Fitting a nanobody to a Micromonospora MBL fold metallo-hydrolase

The chemical problem at this site is that charged and greasy groups lie side by side. On this MBL fold metallo-hydrolase from Micromonospora, a loop carrying acidic residues, aliphatic side chains and prolines sits near a helical arginine and a short strand, and a binder must suit them all at once. Every structure and outcome here is a computed prediction, and none comes from an assay.

Target sequence: MRFHHLAGRVWLCPGDPDPEAVQAGVAVVADERGSVMIDAGQSPAHARDIQAALSAAGLPRPRWLVYTHHHWDHVWGACAWPGVEIVGHETAVPLLRAEATRPWSHRYLDEQVRANPRLGPSFRARTRAVHSWEDFAILPPTRAEPMTLEQARSAVEAA

Starting nanobody (VHH): QVQLVESGGGVVQAGGSLRLSCAASGSNFKLNIMAWYRQAPGNVRRLVAAIDTETGESNYEDSVRGRFTISRDNAENTVSLQMNSLKPEDTAIYYCNVLYYDEDERLYRKSWGQGTQVTVSS

Here is the predicted structure of the unmutated complex.
């Protein structure tokens, strides 16, 4: 897993190409003062692998984490990013709060798939991606400081 | 940091009821999701119920749905778990957990309570 320079201050870490992994790529906007992470990874384990890839590329640790949208494979890694403020569209807040009340576990995922087999591809990917649920949390963006991707990039570039 | 104080555990006969309580205290924090977990001997800690402290929206593991009710008192920063129709398989240590926003650090944090024992006898 590596970050590749895409353009300007933007670096891309591609996700797993296996569509059954449901692992989206992430991006970082970085300069000598810091970085902004674009999406959080699909899980705590994926987020830790991304952090190792940042370190290997000599990229700074992010202080900001921007969600492009609320889908699990873009946001479930957020709880493993130390010291980040989380930014997203205001509509993601109630959606992620509702998801946060569900009783996430491997047993719950299995029960949900048995009740509705159409959930299988997504929920099997979640089962593979999340190893422990005790330290897992879904982190909504804060309402006090919503930022778009463009605003996050501007903040990093101005620094 | 937010500190959690749990209470209300004990020993009860099958079919009985207990009410657990969890009070959050600290400075400059905003509660997000509060939850009850339980851990039976030899097992991992598992989610039982959770509530969104702002909206009151709640969810339950299937084995307790219809028997347990999670509720909030935002004036006291307290969450309760009313446990009715208790069964021996509900025997566990029950832990309160909170996801909160630390307004000073501008970061999310989690805290766990110390646990309270619930024992349901036949």
């Amino acid at each position: 897993m590596r970050f590749h320079h895409l353009a300007g201050r933007v670096w891309l870490c591609p996700g797993d190409p296996d569509p059954e992994a449901v692992q989206a790529g992430v991006a970082v906007v970085a300069d000598e003062r810091g970085s902004v992470m674009i999406d959080a990874g699909q899980s705590p384990a994926h987020a830790r692998d991304i952090q190792a890839a940042l370190s290997a590329a000599g990229l700074p640790r992010p202080r900001w984490l921007v969600y492009t949208h609320h889908h699990w494979d873009h946001v479930w890694g957020a709880c493993a990013w130390p010291g980040v403020e989380i930014v997203g569209h205001e509509t993601a807040v109630p959606l992620l709060r509702a998801e946060a009340t569900r009783p996430w576990s491997h047993r719950y995922l299995d029960e949900q798939v048995r009740a509705n087999p159409r959930l299988g591809p997504s929920f099997r990917a979640r089962t593979r991606a999340v190893h422990s649920w005790e330290d897992f949390a879904i982190l909504p963006p804060t309402r006090a400081e919503p930022m778009t991707l463009e605003q996050a990039r501007s903040a990093v570039e101005a620094a | 940091q937010v500190q959690l104080v749990e209470s209300g555990g004990g020993v009860v006969q099958a079919g009985g009821s207990l009410r657990l309580s969890c009070a959050a205290s600290g400075s400059n924090f905003k509660l997000n999701i509060m939850a009850w977990y339980r851990q039976a001997p030899g097992n991992v800690r598992r989610l039982v119920a959770a509530i969104d402290t702002e909206t009151g929206e709640s969810n339950y593991e299937d084995s307790v749905r219809g028997r347990f009710t999670i509720s909030r008192d935002n004036a006291e920063n307290t969450v309760s778990l009313q446990m009715n129709s208790l069964k021996p398989e509900d025997t566990a240590i029950y832990y309160c957990n909170v996801l909160y926003y630390d307004e000073d650090e501008r970061l999310y944090r989690k805290s766990w309570g110390q646990g309270t024992q619930v024992t349901v006898s036949s």

Numbering runs sequentially along each chain and follows no antibody scheme. At the outset, the binder's CDR1 and CDR2 face target residues Arg97 to Arg102, while CDR3 stretches from the target's Gly83–Ile86 segment to its Glu134–Thr142 loop. Each variant is built on the best design so far, the incumbent, and compared with it.

N59L with Y108R: a far worse binder, by prediction. In the incumbent, CDR2 Asn59 hydrogen-bonds to target Thr101 and rests against Arg102, while CDR3 Tyr108 lies on target Ile86, Leu139 and Pro140 and bonds to the Pro140 backbone. The variant finds no reliable pose, so its contacts cannot be read. Losing an amide at a polar spot and putting a charge on a greasy one could both contribute.

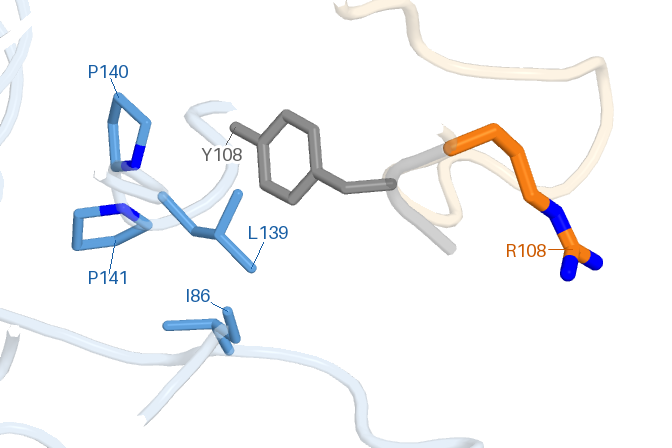
Y108R, laid onto the earlier design's pose near target Ile86, Leu139 and Pro140, with the old side chain gray, the new one orange and target residues blue. These views use one predicted model apiece and draw its polar contacts as dashes; the text counts only contacts that most of the models share.

Modelling R106H with L107Q, both in CDR3, suggests essentially unchanged binding. His106 gives up the arginine's salt bridge to target Glu85, and Gln107 trades packing on target Gly83 and Val84 for a hydrogen bond to the Gly83 backbone. Binder Tyr101 picks up a bond to Glu85, so the new polar contacts may offset the losses. The starting design stays.

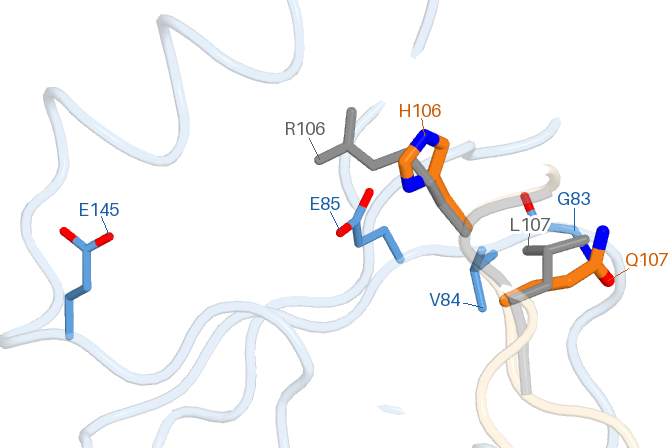
R106H and L107Q beside target Gly83, Val84 and Glu85.

When introduced together, D52T and Y101N are predicted to impair binding. In CDR2, Thr52 still touches target Arg97 but cannot form the aspartate's salt bridge. In CDR3, Asn101 loses the tyrosine's contact with target Thr142, and binder Asn32 also drops its backbone bond to Arg97. A weaker hold on that arginine is a plausible cause, and the pair is discarded.

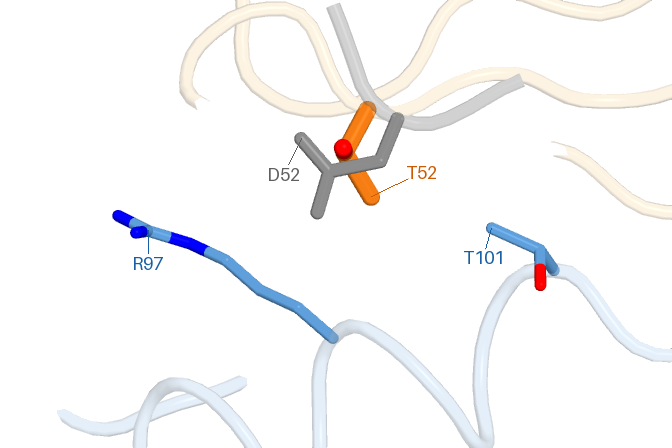
D52T beside target Arg97 and Thr101.

Engagement of the target by the A50G, L99Y variant wanes in the model. Removing the methyl at CDR2 position 50 leaves little contact with target Thr101. In CDR3, Tyr99 keeps the leucine's contact with target Leu139, adds Ala137 and bonds to the Asp135 backbone, but binder Lys110 exchanges its bond to the target's Glu134 backbone for a salt bridge to Asp135. The added contacts bring no net benefit, and neither mutation is kept.

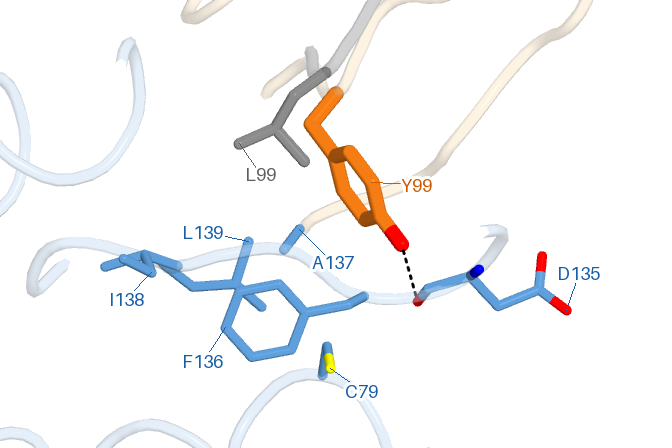
L99Y beside target Asp135, Ala137 and Leu139.

Compared with the incumbent, the binder carrying Y101F and Y108I shows a large loss of predicted affinity. Phe101 meets target Thr142 as the tyrosine did. Ile108 touches target Leu139 and Thr142 but gives up Ile86, Pro140 and the backbone hydrogen bond. I suspect position 108, where a short branched side chain offers neither the reach nor the hydroxyl of tyrosine.

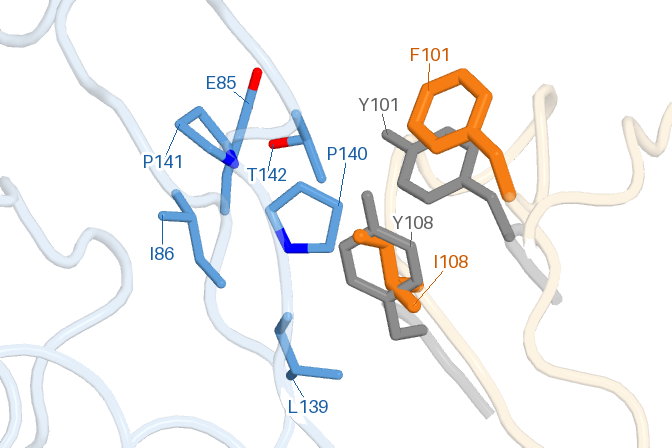
Y101F and Y108I near target Ile86, Leu139, Pro140 and Thr142.

N32K, E54D and L107R: a predicted worse binder. In CDR1, Lys32 replaces a backbone hydrogen bond to target Arg97 with a nearby positive charge, although CDR2 Asp54 adds a salt bridge to that arginine. The binder's new Arg107 keeps target Gly83 but loses Val84. Repulsion or lost packing could be responsible, and the incumbent stands.

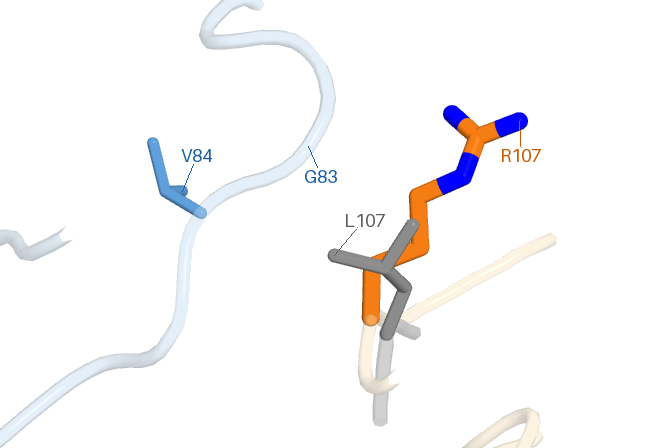
L107R beside target Gly83 and Val84.

Modelling L99F with R106K suggests much poorer binding. Phe99 adds target Ala137 to the existing Leu139 contact, while Lys106 keeps its charge but only grazes target Glu85. Nearby, binder Tyr108 slips off target Ile86 and Lys110 loses its bond to the Glu134 backbone. Since histidine at 106 gave up the same salt bridge without a net cost, a wider disturbance of CDR3 seems the likelier explanation.

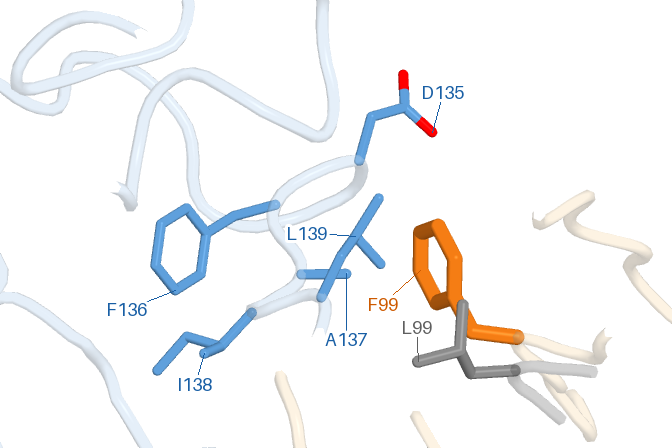
L99F beside target Ala137 and Leu139.

When introduced into this binder, N32R and T53A have little effect on computed binding. Arg32 exchanges the backbone bond to target Arg97 for a like-charge approach, and CDR2 Ala53 loses what was only a glancing contact with that residue. A positive charge at 32 can apparently be tolerated, which cautions against blaming the earlier lysine alone. The incumbent is unchanged.

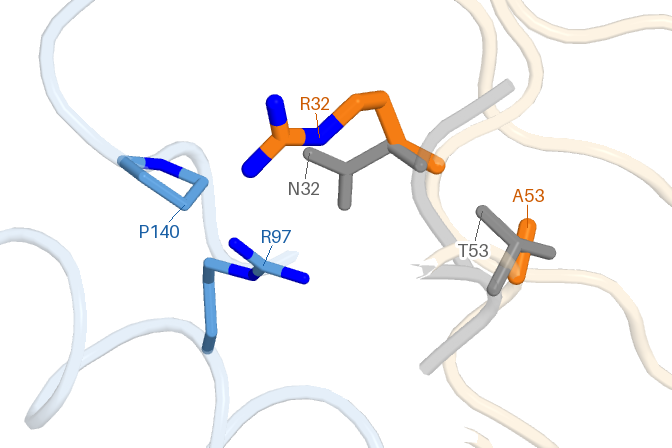
N32R and T53A near target Arg97 and Pro140.

Predicted engagement of the target by the I33L, E57D variant intensifies. In CDR1, Leu33 keeps the isoleucine's contact with target Ala100 and extends to Thr101. In CDR2, the shorter Asp57 leaves target Ala98 and just brushes Thr101. Leucine may fit this helix end better, but binder Asn32 and Asn59 each lose a hydrogen bond, so the contacts do not fully explain the gain. Both mutations pass into the new incumbent.

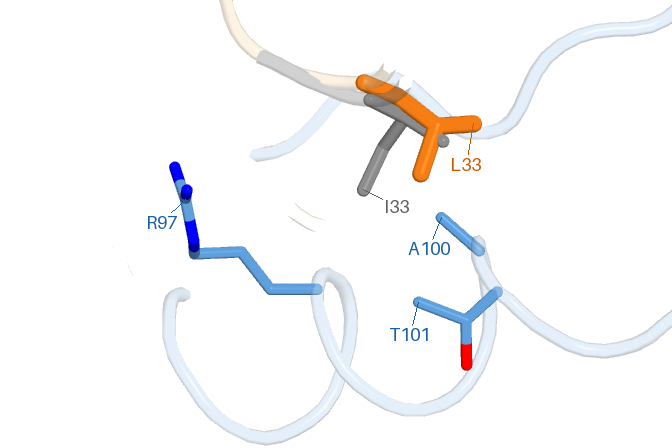
I33L beside target Arg97, Ala100 and Thr101.

Against that incumbent, the binder carrying L99I and Y101W shows a loss of predicted affinity. Ile99 only skims target Leu139, where leucine packed, and Trp101 reaches target Glu85 as well as Thr142. Binder residues 106, 107 and 108 each lose a packing contact, as though the bulky indole were crowding its CDR3 neighbours. Neither mutation is kept.

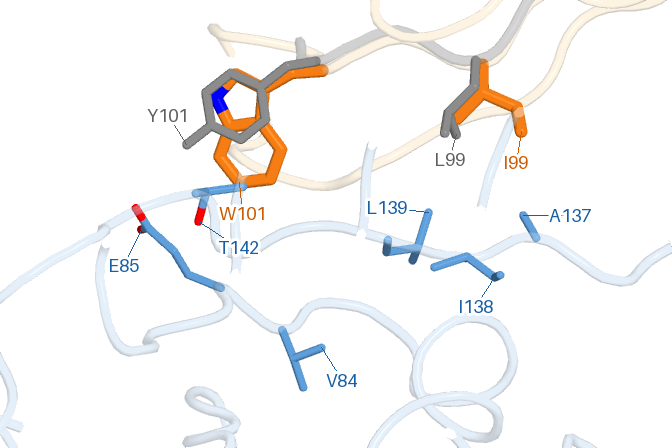
L99I and Y101W near target Glu85, Ala137, Leu139 and Thr142.

N59F with L107V: a far worse binder in the model. Asn59 lay along target Thr101, Arg102 and Pro103, whereas Phe59 touches only the proline. Val107 preserves the leucine's contacts with target Gly83 and Val84. That points to position 59, where a large ring appears to fit the target loop poorly.

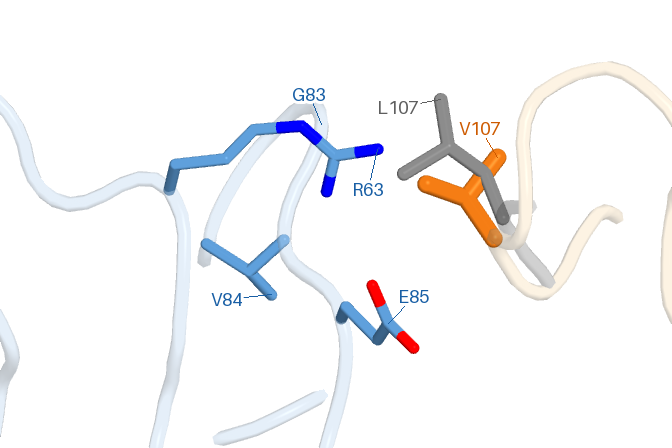
L107V beside target Gly83 and Val84.

Modelling L33I, A50G and K110L together suggests much poorer binding. Restored Ile33 touches only target Ala100, and Gly50, like the alanine in this incumbent, scarcely meets target Thr101. In CDR3, Leu110 leans on target Asp135 but cannot make the lysine's hydrogen bonds to the Glu134 and Phe136 backbone. Framework Arg45 also loses its salt bridge to Glu134. An acidic loop is probably a poor place to swap an amine for hydrocarbon.

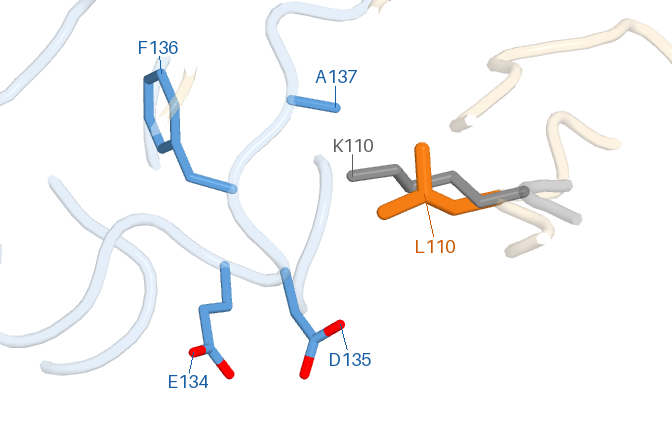
K110L beside target Glu134, Asp135 and Phe136.

When introduced together, Y101T and L107Y improve predicted binding. The binder's Thr101 gives up target Thr142 and makes no lasting contact, while Tyr107 covers target Gly83 and Val84 and extends to Glu85. The broader ring may help, as may the room freed at 101, but the two cannot be separated. Both are carried into the new incumbent.

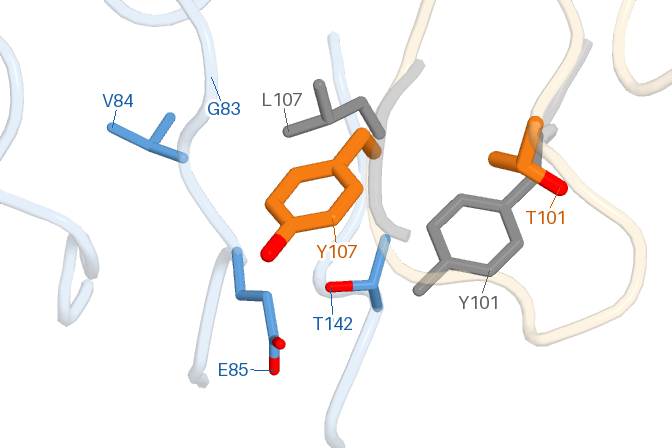
Y101T and L107Y near target Gly83, Val84, Glu85 and Thr142.

Engagement of the target by the L33V, N59R variant is predicted to wane sharply. Val33 loses the leucine's now light touch on target Ala100 and Thr101. Arg59 still lies against target Thr101 and Arg102 but lacks the hydrogen bond to Thr101 that Asn59 has regained in this incumbent. As with leucine and phenylalanine here, the result suggests a preference for a small polar side chain.

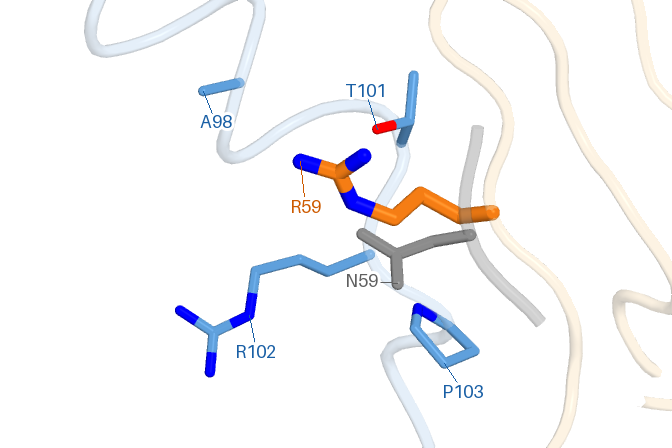
N59R beside target Thr101, Arg102 and Pro103.

Relative to the incumbent, the binder carrying L33Y, E54D and R106E shows a large loss of computed affinity. Tyr33 packs more fully on target Ala100 and Thr101, and Asp54 retains the salt bridge that Glu54 now makes to target Arg97. Glu106 gains a backbone bond to target Thr142 but faces Glu85 with like charge instead of pairing with it. That reversal is the obvious suspect, though binder Lys110 and Trp112 also lose their hold around target Glu134.

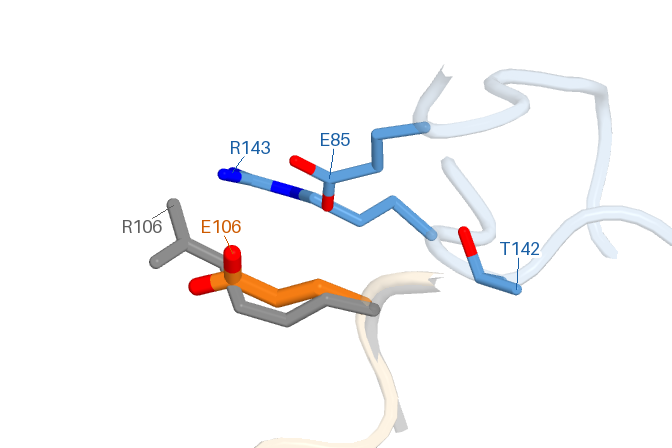
R106E beside target Glu85, Thr142 and Arg143.

D52N, D57N and Y108K: a predicted far worse binder. The variant settles into no trustworthy pose, so only the former contacts can guide us. Asp52 paired with target Arg97, Asp57 hardly touched target Thr101, and Tyr108 covered target Ile86, Leu139, Pro140 and Thr142. Neutralising the salt bridge and burying a lysine in a greasy patch are both likely to be costly.

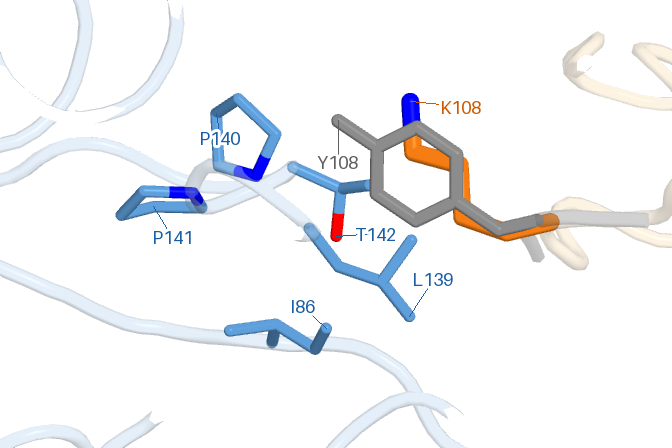
Y108K, laid onto the earlier design's pose near target Ile86, Leu139, Pro140 and Thr142.

Modelling N32Y, L99R and Y107V together suggests better binding. Asn32 had no stable contact left, whereas Tyr32 packs on target Arg97 and Pro140 and bonds to the Ile138 backbone. Arg99 leaves target Leu139 for Ala137 and a bond to the Asp135 backbone, and binder Lys110 trades its backbone bonds for a salt bridge to Asp135. Val107 releases target Glu85 but keeps Gly83 and Val84. Tyr99 made similar contacts in a variant that lost ground, so arginine's charge or the new ring at 32 may make the difference. All three are kept.

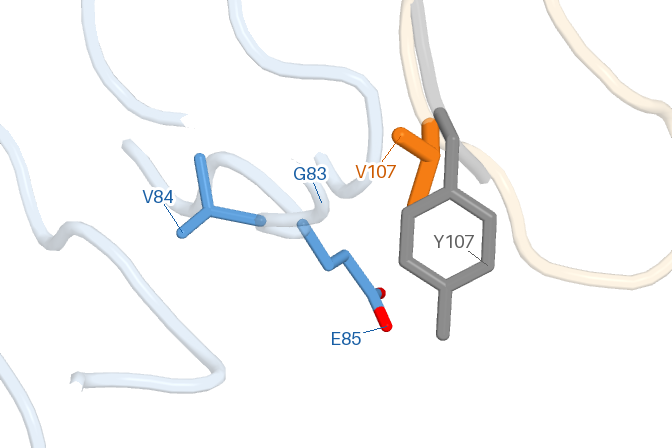
Y107V beside target Gly83, Val84 and Glu85.

This variant is the best of the run, with a confidently modelled interface and far better predicted binding than the start. It differs from the starting nanobody by N32Y, I33L, E57D, L99R, Y101T and L107V.

Final sequence: QVQLVESGGGVVQAGGSLRLSCAASGSNFKLYLMAWYRQAPGNVRRLVAAIDTETGDSNYEDSVRGRFTISRDNAENTVSLQMNSLKPEDTAIYYCNVRYTDEDERVYRKSWGQGTQVTVSS

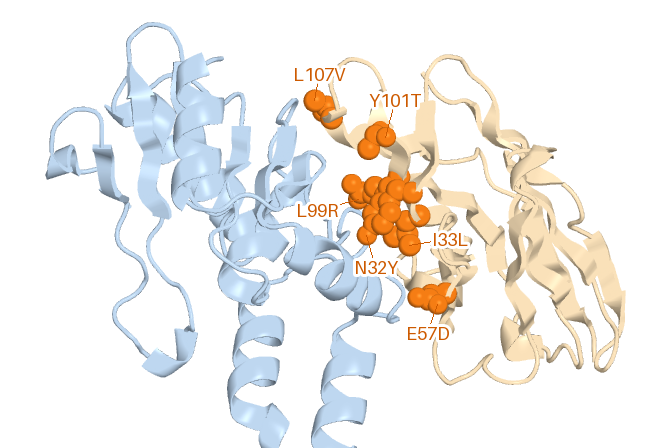
The whole final complex, with the target pale blue, the binder pale orange and side chains that differ from the start as orange spheres.

What this target wants has to be inferred, since no mutation was tested alone. The predictions most clearly favor two binder residues: Tyr108, with its ring on the target's Ile86, Leu139 and Pro140 patch and a hydrogen bond to the backbone, and a small polar Asn59 against the target's Thr101–Pro103 loop. Every variant replacing either fares far worse.

Around target Arg97, the predictions favor acidic Asp52 and Glu54 together with Tyr32, which spans from that helix to the Ile138–Pro140 stretch. The target's acidic Glu134 and Asp135 suit the binder's basic Arg45, Arg99 and Lys110, with framework Trp112 packed alongside. Binder Leu33 and Ala50 are the preferred small-to-medium hydrophobes near target Thr101. Binder position 107 accepts several uncharged side chains over target Gly83 and Val84, and position 101 need not touch the target at all.

The predictions argue against a charged or short aliphatic residue at binder position 108, a hydrophobic or long side chain at 59, a neutral one at 52, glycine at 50, an acid at 106 facing target Glu85, and loss of the amine at 110.